Nanobody mutations against a TfoX/Sxy family protein

The site on this TfoX/Sxy family protein from Phaeodactylibacter sp. posed a mixed chemical problem. Leucine and phenylalanine side chains lay between a helix and a strand, bordered by amides and charges, so a binder had to cover a greasy patch while satisfying its polar rim. All structures and effects below came from computed models of the interface, not from measurement.

Target sequence: MEKNTTFANRENYLNYILGQLSELDNFTFRKMIGGIGFFRDELMFGAIIGGKLRFRASAACAEQCGTTSYLFDEWARQSCEVPENVIEDKAVLKSWAERSIALLERGKERA

Starting nanobody: EVQLVESGGGLVQAGGSLRLSCVASGITSRKRVFAWYRQPPGNERDWVATIVGGSSLIADSVKGRFTVSRDNAKNTLYLQMNSLEPEDTATYYCWDAGNKIWGQGTLVTVSS

Folding the sequences together gives this model.
């Protein structure tokens, strides 16, 4: 059973997410076509797409999260929706964000 | 111990400008989420602006008139308010989301 969490507008949700990420160092955001991206330096580790927070995930984890029938963005296919219980816990959310950042940093170094 | 002290409020005529400052003291993270809120007389605190890193988010009601910035070397957050209207009259507070600390507020009164 899916909980319907709605905010009056995109900016209210974005501000909420920024507050929940307040324990994460060294990040920023940018408004983009189709959503909002979260970056550490040049690495997009997260995004708000279709009103849902998503973090970059490994191929295995992204595959487990299933197909997003409303989104065909390449980045979205490589991401997972962040569960509400994780978003509500700043320390856990920070841990998830750091894992996504570490994944991207390892990929950059190999390239 | 983290403290936030706002300043720069005062009385200004409609159409005027003010720049508010919020000085953070104590041990703080360089890349923390900071925000400005305002409380009009007899009303709830309303979100005004948020800044993280070099990026800012401005509430629709003040978009195009207000900007937020900060000077990390001075641990100071700024709110530049232009084209002020009487509806902008409020006590303005800065907010450190990571430490859950409010400042004491600075009053802005905009007269016709």
């Amino acid at each position: 059973m899916e909980k319907n969490t709605t905010f009056a507008n995109r900016e209210n949700y974005l501000n909420y997410i920024l507050g929940q990420l307040s324990e994460l160092d060294n990040f920023t955001f940018r408004k983009m076509i189709g959503g909002i991206g979260f970056f550490r330096d040049e690495l997009m580790f997260g995004a708000i797409i279709g009103g849902k927070l998503r973090f970059r995930a490994s191929a295995a984890c992204a595959e487990q999260c299933g197909t997003t029938s409303y989104l065909f963005d390449e980045w979205a296919r490589q991401s997972c929706e962040v569960p509400e219980n994780v978003i509500e816990d700043k320390a856990v959310l920070k841990s998830w964000a750091e894992r996504s950042i570490a994944l991207l940093e390892r990929g950059k170094e190999r390239a | 111990e983290v403290q936030l002290v706002e300043s720069g409020g005062g009385l200004v005529q409609a159409g005027g400008s003010l720049r508010l400052s919020c000085v953070a003291s104590g041990i703080t993270s360089r890349k923390r989420v900071f925000a400005w809120y305002r409380q009009p007389p007899g009303n709830e605190r309303d979100w005004v602006a948020t800044i993280v890193g070099g990026s800012s988010l401005i509430a629709d009601s003040v978009k195009g008139r207000f900007t937020v910035s900060r000077d990390n070397a001075k641990n100071t957050l700024y709110l530049q308010m232009n084209s002020l209207e009487p509806e902008d009259t409020a006590t303005y507070y800065c907010w450190d989301a990571g430490n859950k600390i409010w400042g004491q507020g600075t009053l802005v009164t905009v007269s016709s």

Numbering is sequential along each chain, with no antibody scheme applied. Each design was built on and compared with the best so far, called the working design.

Design 1. Binder lysine 31 was changed to threonine and serine 55 to methionine. The lysine had no steady contact, while Ser55 hydrogen-bonded to target Thr28 and the backbone of Phe29, also resting against that residue. The pair was predicted to bind much worse, and no reliable pose emerged. Methionine lacks the hydroxyl for such bonds, a plausible cause that could not be separated from the other mutation.

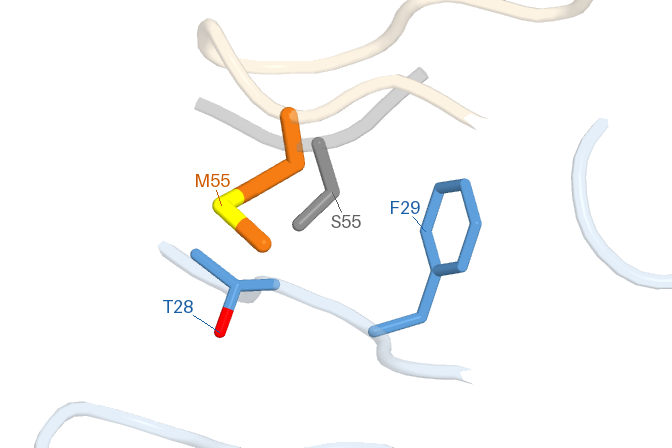
Serine 55 to methionine beside target Thr28 and Phe29, with the old side chain gray, the new one orange and target residues blue. Here and below, any dashes link polar atoms that lie close in one sampled model; the text goes by what most predictions agree on, which may be fewer bonds.

Design 2. Binder serine 29, which had no steady contact, became lysine, and valine 52 became isoleucine. Val52 had packed against target Leu18, Phe27 and Phe29, with a backbone hydrogen bond to Thr28. The calculation strongly disfavored the combination and could not place the nanobody confidently. The extra carbon may have crowded the hydrophobic patch.

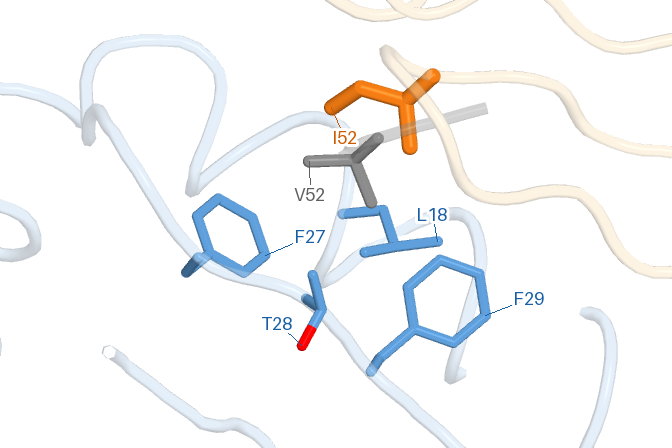
Valine 52 to isoleucine, with target Leu18, Phe27, Thr28 and Phe29.

Design 3. Binder lysine 31, without a steady partner in CDR1, was mutated to histidine. This was predicted to be neutral. The histidine lay against target Asn26, apparently adding little, and the starting nanobody remained the working design.

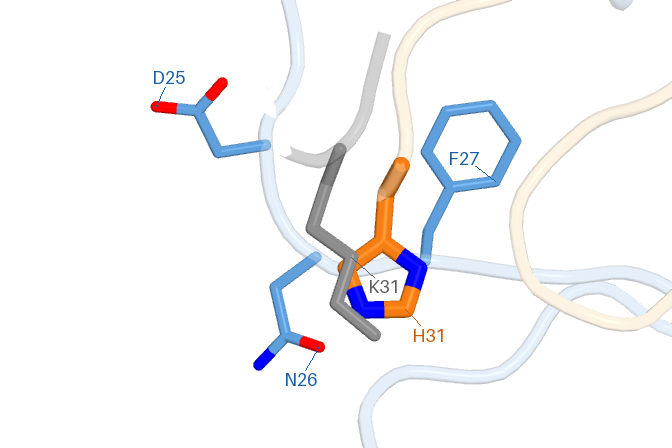
Lysine 31 to histidine, near target Asp25, Asn26 and Phe27.

Design 4. In CDR2, glycine 53 went to leucine and serine 56 to glycine. The original residues only grazed target Phe27 and Phe29, respectively. Binding was predicted to weaken sharply, with no dependable pose. Moving a glycine may have altered the loop's preferred shape.

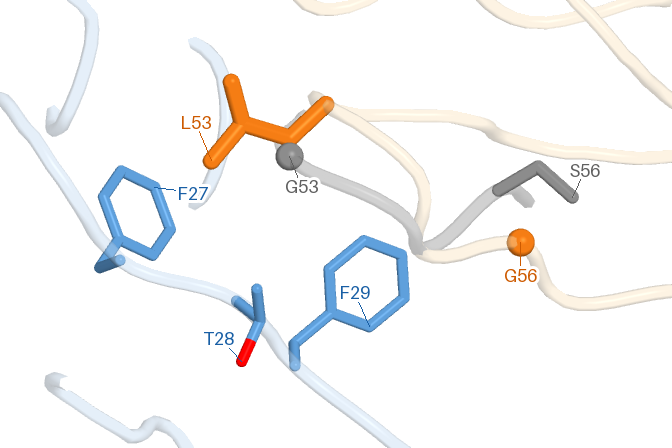
Glycine 53 to leucine and serine 56 to glycine, with target Phe27, Thr28 and Phe29.

Design 5. Binder threonine 50, hydrogen-bonded to target Asn15, was changed to tyrosine. The mutation was predicted to be highly deleterious, and the model found no convincing arrangement. Tyrosine keeps a hydroxyl but carries it beyond a bulky ring, probably too far out for this partner.

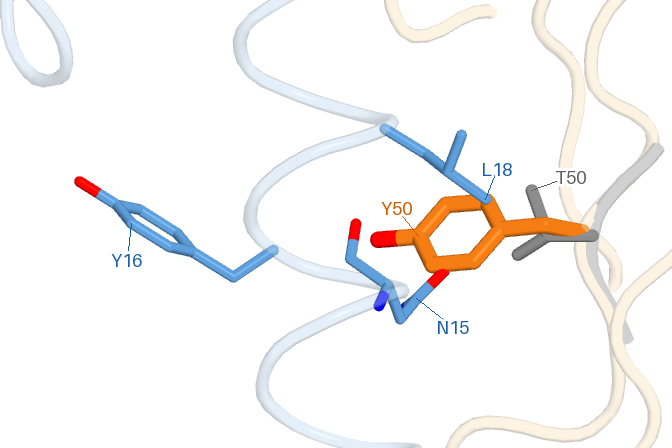
Threonine 50 to tyrosine, overlaid on the earlier pose near target Asn15, Tyr16 and Leu18.

Design 6. Binder valine 52 became glycine and glycine 53 became asparagine. The valine had covered target Leu18, Phe27 and Phe29 and bonded to Thr28 through its backbone, while Gly53 brushed Phe27. The pair was predicted to bind better and became the working design. Both new residues made only slight contact, but the nanobody shifted. Its Lys31 gained a salt bridge to target Asp25 and a hydrogen bond to the Glu23 backbone, and its Tyr37 bonded to Asn12. Binder Val33 left target Ser22, and Trp47 left Asn15. The new seating may have outweighed the lost packing.

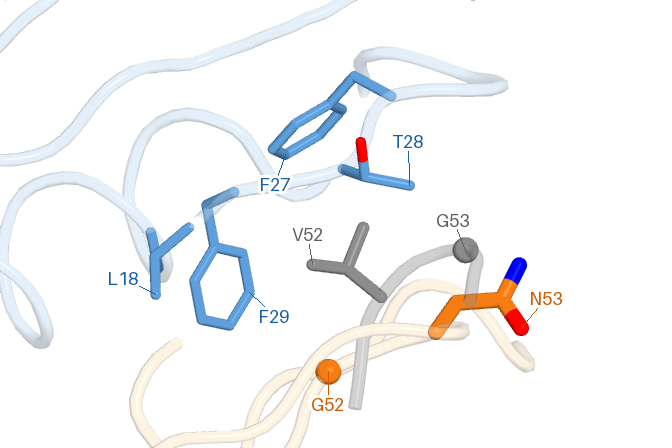
Valine 52 to glycine and glycine 53 to asparagine, with target Leu18, Phe27, Thr28 and Phe29.

Design 7. Binder valine 33, packed against target Leu18, went to isoleucine, and tryptophan 95, with no steady contact, went to arginine. This was predicted to bind more weakly. Ile33 still met Leu18, and Arg95 found no partner. Binder Leu57 gained packing with target Leu14, but Lys100 lost its hydrogen bond to Gln20, which may have been the costlier change.

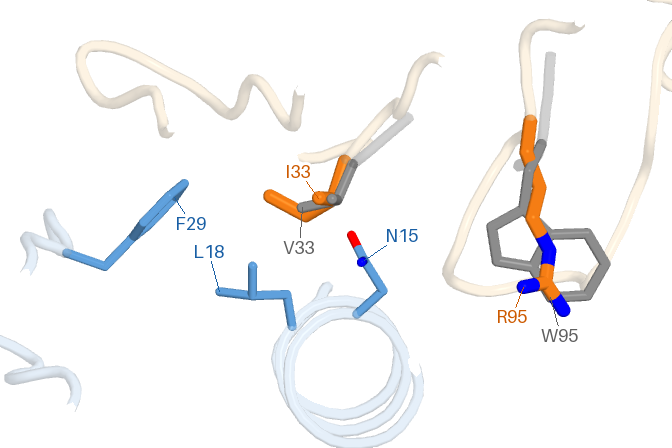
Valine 33 to isoleucine and tryptophan 95 to arginine, with target Asn15, Leu18 and Phe29.

Design 8. Binder serine 29, which made no steady contact, was mutated to isoleucine. The calculation favored this, and it was carried forward. Ile29 had no steady partner either, and binder Lys31 lost its bond to the target's Glu23 backbone, so the contacts did not explain the gain.

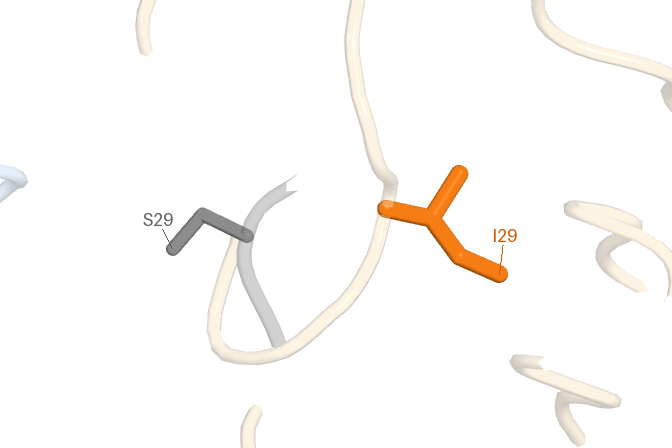
Serine 29 to isoleucine, with the old binder overlaid on the new pose and no target residue close enough to draw.

Design 9. In CDR3, alanine 97 became serine and glycine 98 became tryptophan. Ala97 had skimmed target Asn15 and Gly19, and the Gly98 backbone had hydrogen-bonded to Lys90. The design was predicted to bind far worse. Ser97 kept the same light contacts, while Trp98 lay against target Ser22 without the Lys90 bond. The large ring may have displaced the backbone.

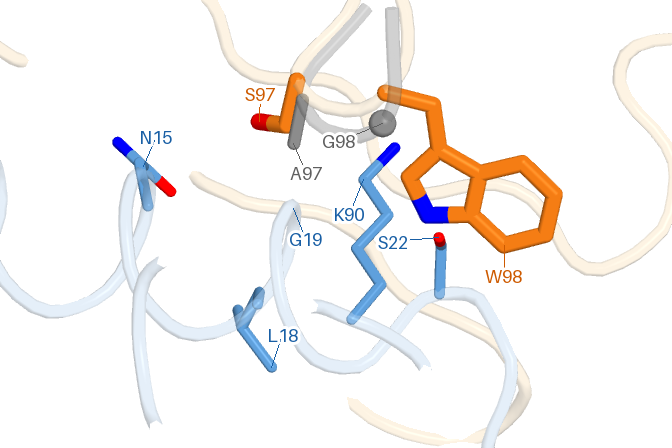
Glycine 98 to tryptophan and alanine 97 to serine, with target Asn15, Leu18, Gly19, Ser22 and Lys90.

Design 10. Binder glycine 52 was changed to serine and lysine 100 to asparagine. Gly52 had just reached target Phe29, whereas Lys100 lay against Tyr16 and hydrogen-bonded to Gln20. The pair was strongly disfavored by the calculation, leaving no trustworthy pose. Asparagine was perhaps too short to replace lysine, though a side chain at 52 could also have interfered.

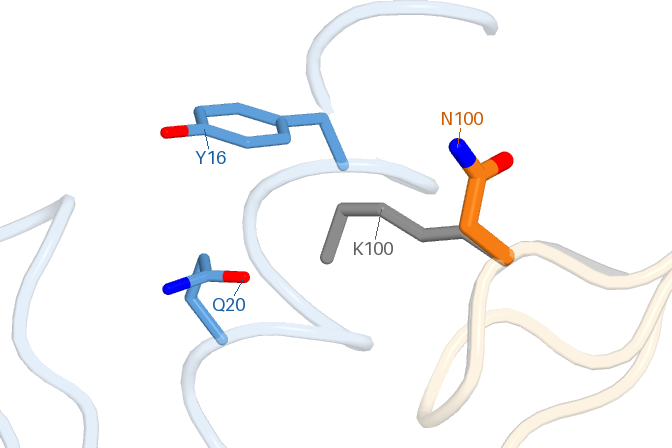
Lysine 100 to asparagine, overlaid on the earlier pose beside target Tyr16 and Gln20.

Design 11. Binder valine 33 went to alanine and glycine 98 to alanine. The valine had packed against target Leu18, and the glycine backbone had bonded to Lys90. Together they were predicted to strengthen binding, giving a new working design. Both contacts survived, so the reason was not evident. A closer fit at 33 or a stiffer CDR3 could have contributed.

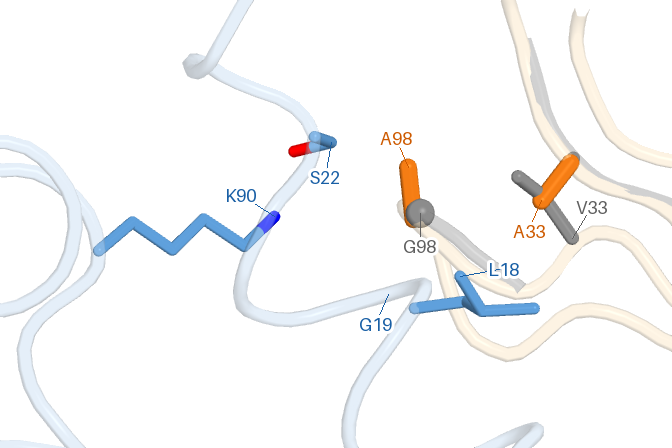
Glycine 98 to alanine and valine 33 to alanine, with target Leu18, Gly19, Ser22 and Lys90.

Design 12. Binder serine 55 became arginine and alanine 97 became valine. Ser55 had rested on target Thr28 and Phe29 and bonded to the latter's backbone, while Ala97 grazed Asn15, Leu18 and Gly19. Binding was predicted to weaken greatly. Arg55 packed against target Phe29 and Arg30 but lost the hydrogen bond, and likely repelled Arg30. Val97 pressed on Asn15 and Leu18, and binder Asn53 gained bonds to Phe27 and Thr28. However, binder Lys100 left target Tyr16, and target Lys31 lost its salt bridge to binder Asp60 and now lay near the like charge of binder Lys63.

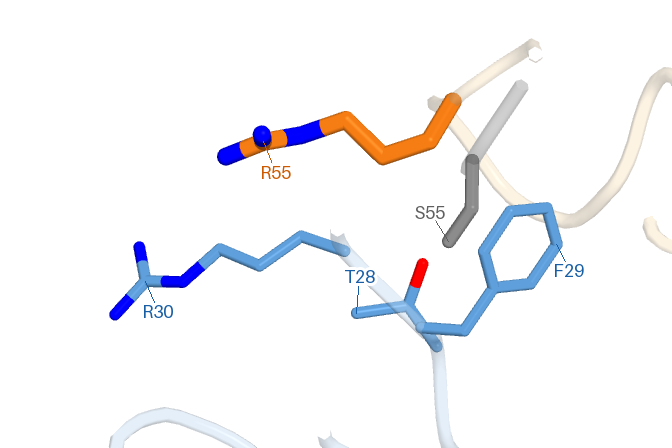
Serine 55 to arginine, with target Thr28, Phe29 and Arg30.

Design 13. Binder isoleucine 51, in glancing contact with target Phe29, was mutated to tyrosine. This was predicted to be deleterious. Tyr51 made no steady contact, binder Asn53 settled against target Phe27, and Ser55 came away from Thr28. The effect was probably indirect, through the shape of CDR2.

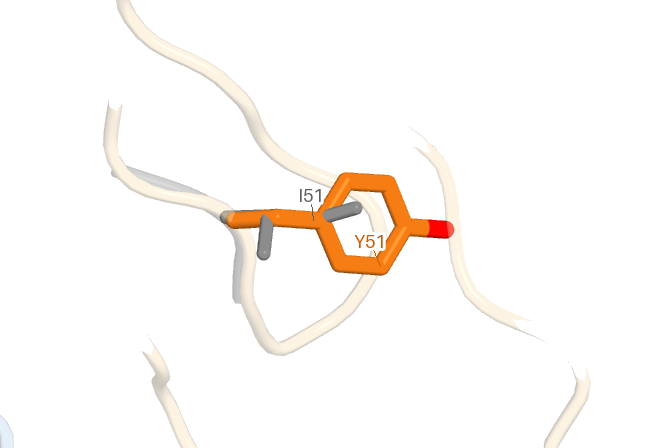
Isoleucine 51 to tyrosine, with no target residue close enough to draw.

Design 14. The same isoleucine 51, at the edge of target Phe29, was changed to proline. It was predicted to bind far more weakly, and no credible pose was found. Proline lacks a backbone NH and may have disrupted the strand supporting CDR2.

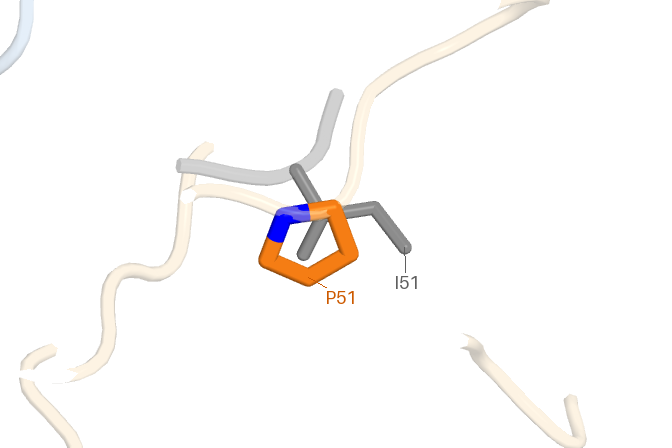
Isoleucine 51 to proline, overlaid on the earlier pose with no target residue close enough to draw.

Design 15. Binder leucine 57 went to valine and tryptophan 95 to valine. Leu57 had packed against target Phe29, and Trp95 had brushed Asn15. The calculation heavily disfavored the pair. The nanobody shifted, bringing Val57 against target Lys31 and Thr50 against Leu14, while Val95 had no steady partner. CDR3 lost its contacts with target Tyr16, Gln20 and Lys90, a likely source of the penalty.

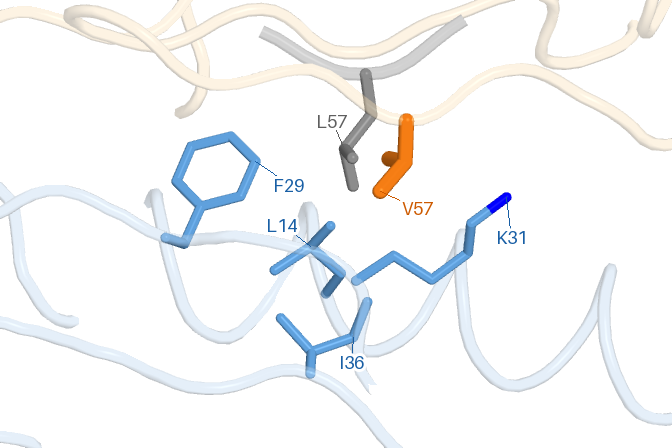
Leucine 57 to valine, with target Leu14, Phe29, Lys31 and Ile36.

Design 16. Binder isoleucine 51 and leucine 57 each became tryptophan. The former had grazed target Phe29 and the latter had packed against it. The design was predicted to bind much worse. Trp51 had no steady contact, and Trp57 spread over target Arg10, Leu14, Lys31 and Ile36. Binder Asn53 gained Phe27, but Thr50 left Phe29 and Ser55 left Thr28. Broader contact apparently did not make up for the loosened hold on the strand.

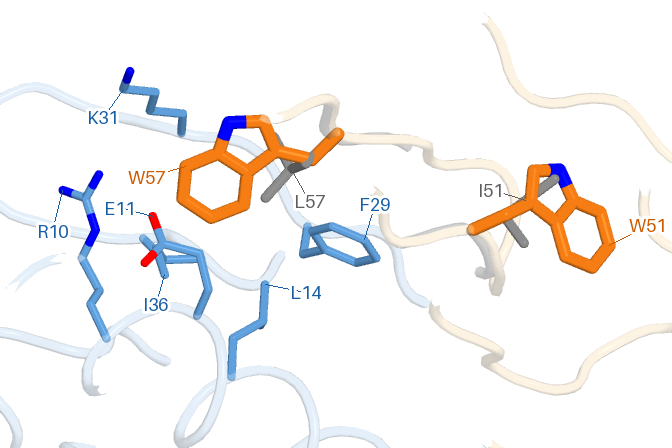
Leucine 57 and isoleucine 51 each to tryptophan, with target Arg10, Glu11, Leu14, Phe29, Lys31 and Ile36.

Design 17. Binder threonine 50, which bonded to target Asn15 and packed against Phe29, was mutated to lysine. This was predicted to be severely deleterious, with no reliable pose. As with tyrosine, the side chain was probably too long, and here it also risked burying a charge.

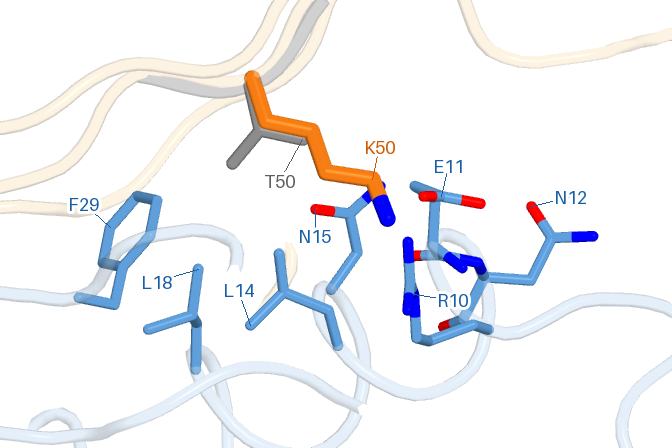
Threonine 50 to lysine, overlaid on the earlier pose near target residues including Asn15, Leu18 and Phe29.

Design 11 was the best overall, with a confidently modelled interface and far better predicted binding than the start. It carried serine 29 to isoleucine, valine 33 to alanine, valine 52 to glycine, glycine 53 to asparagine and glycine 98 to alanine.

Final nanobody: EVQLVESGGGLVQAGGSLRLSCVASGITIRKRAFAWYRQPPGNERDWVATIGNGSSLIADSVKGRFTVSRDNAKNTLYLQMNSLEPEDTATYYCWDAANKIWGQGTLVTVSS

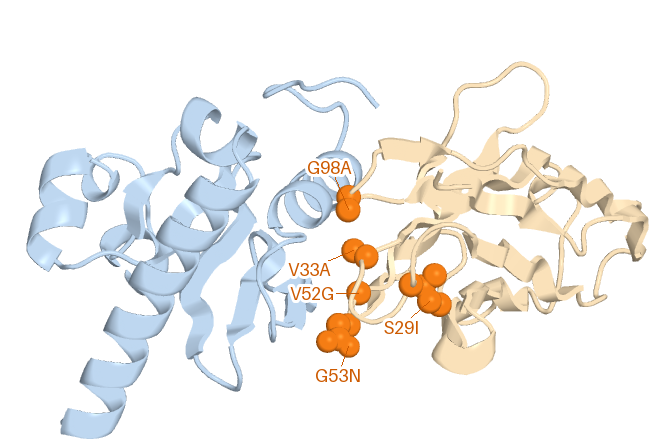
The final complex, with the target pale blue, the binder pale orange and side chains that differ from the start as orange spheres.

For this target, the predictions favored modest side chains around the hydrophobic patch. Binder Thr50, Ser55 and Leu57 surrounded target Phe29, with the two small hydroxyl residues bonding to Asn15 and the Phe29 backbone, while Ala33 met Leu18. On the rim, binder Tyr37 bonded to target Asn12 and Asn15, Trp47 packed against Glu11, and acidic Asp60 paired with Lys31. In CDR3, the Ala98 backbone bonded to target Lys90, and the long Lys100 reached Tyr16 and Gln20. Away from the main contacts, the calculation preferred isoleucine at binder positions 29 and 51, and glycine at 52 together with asparagine at 53.

The predictions argued most directly against long or bulky residues at 50 and tyrosine or proline at 51. With less certainty, because those mutations came in pairs, they also disfavored large residues at 55 and 98, positive charge beside target Arg30, and replacing Leu57 or Lys100.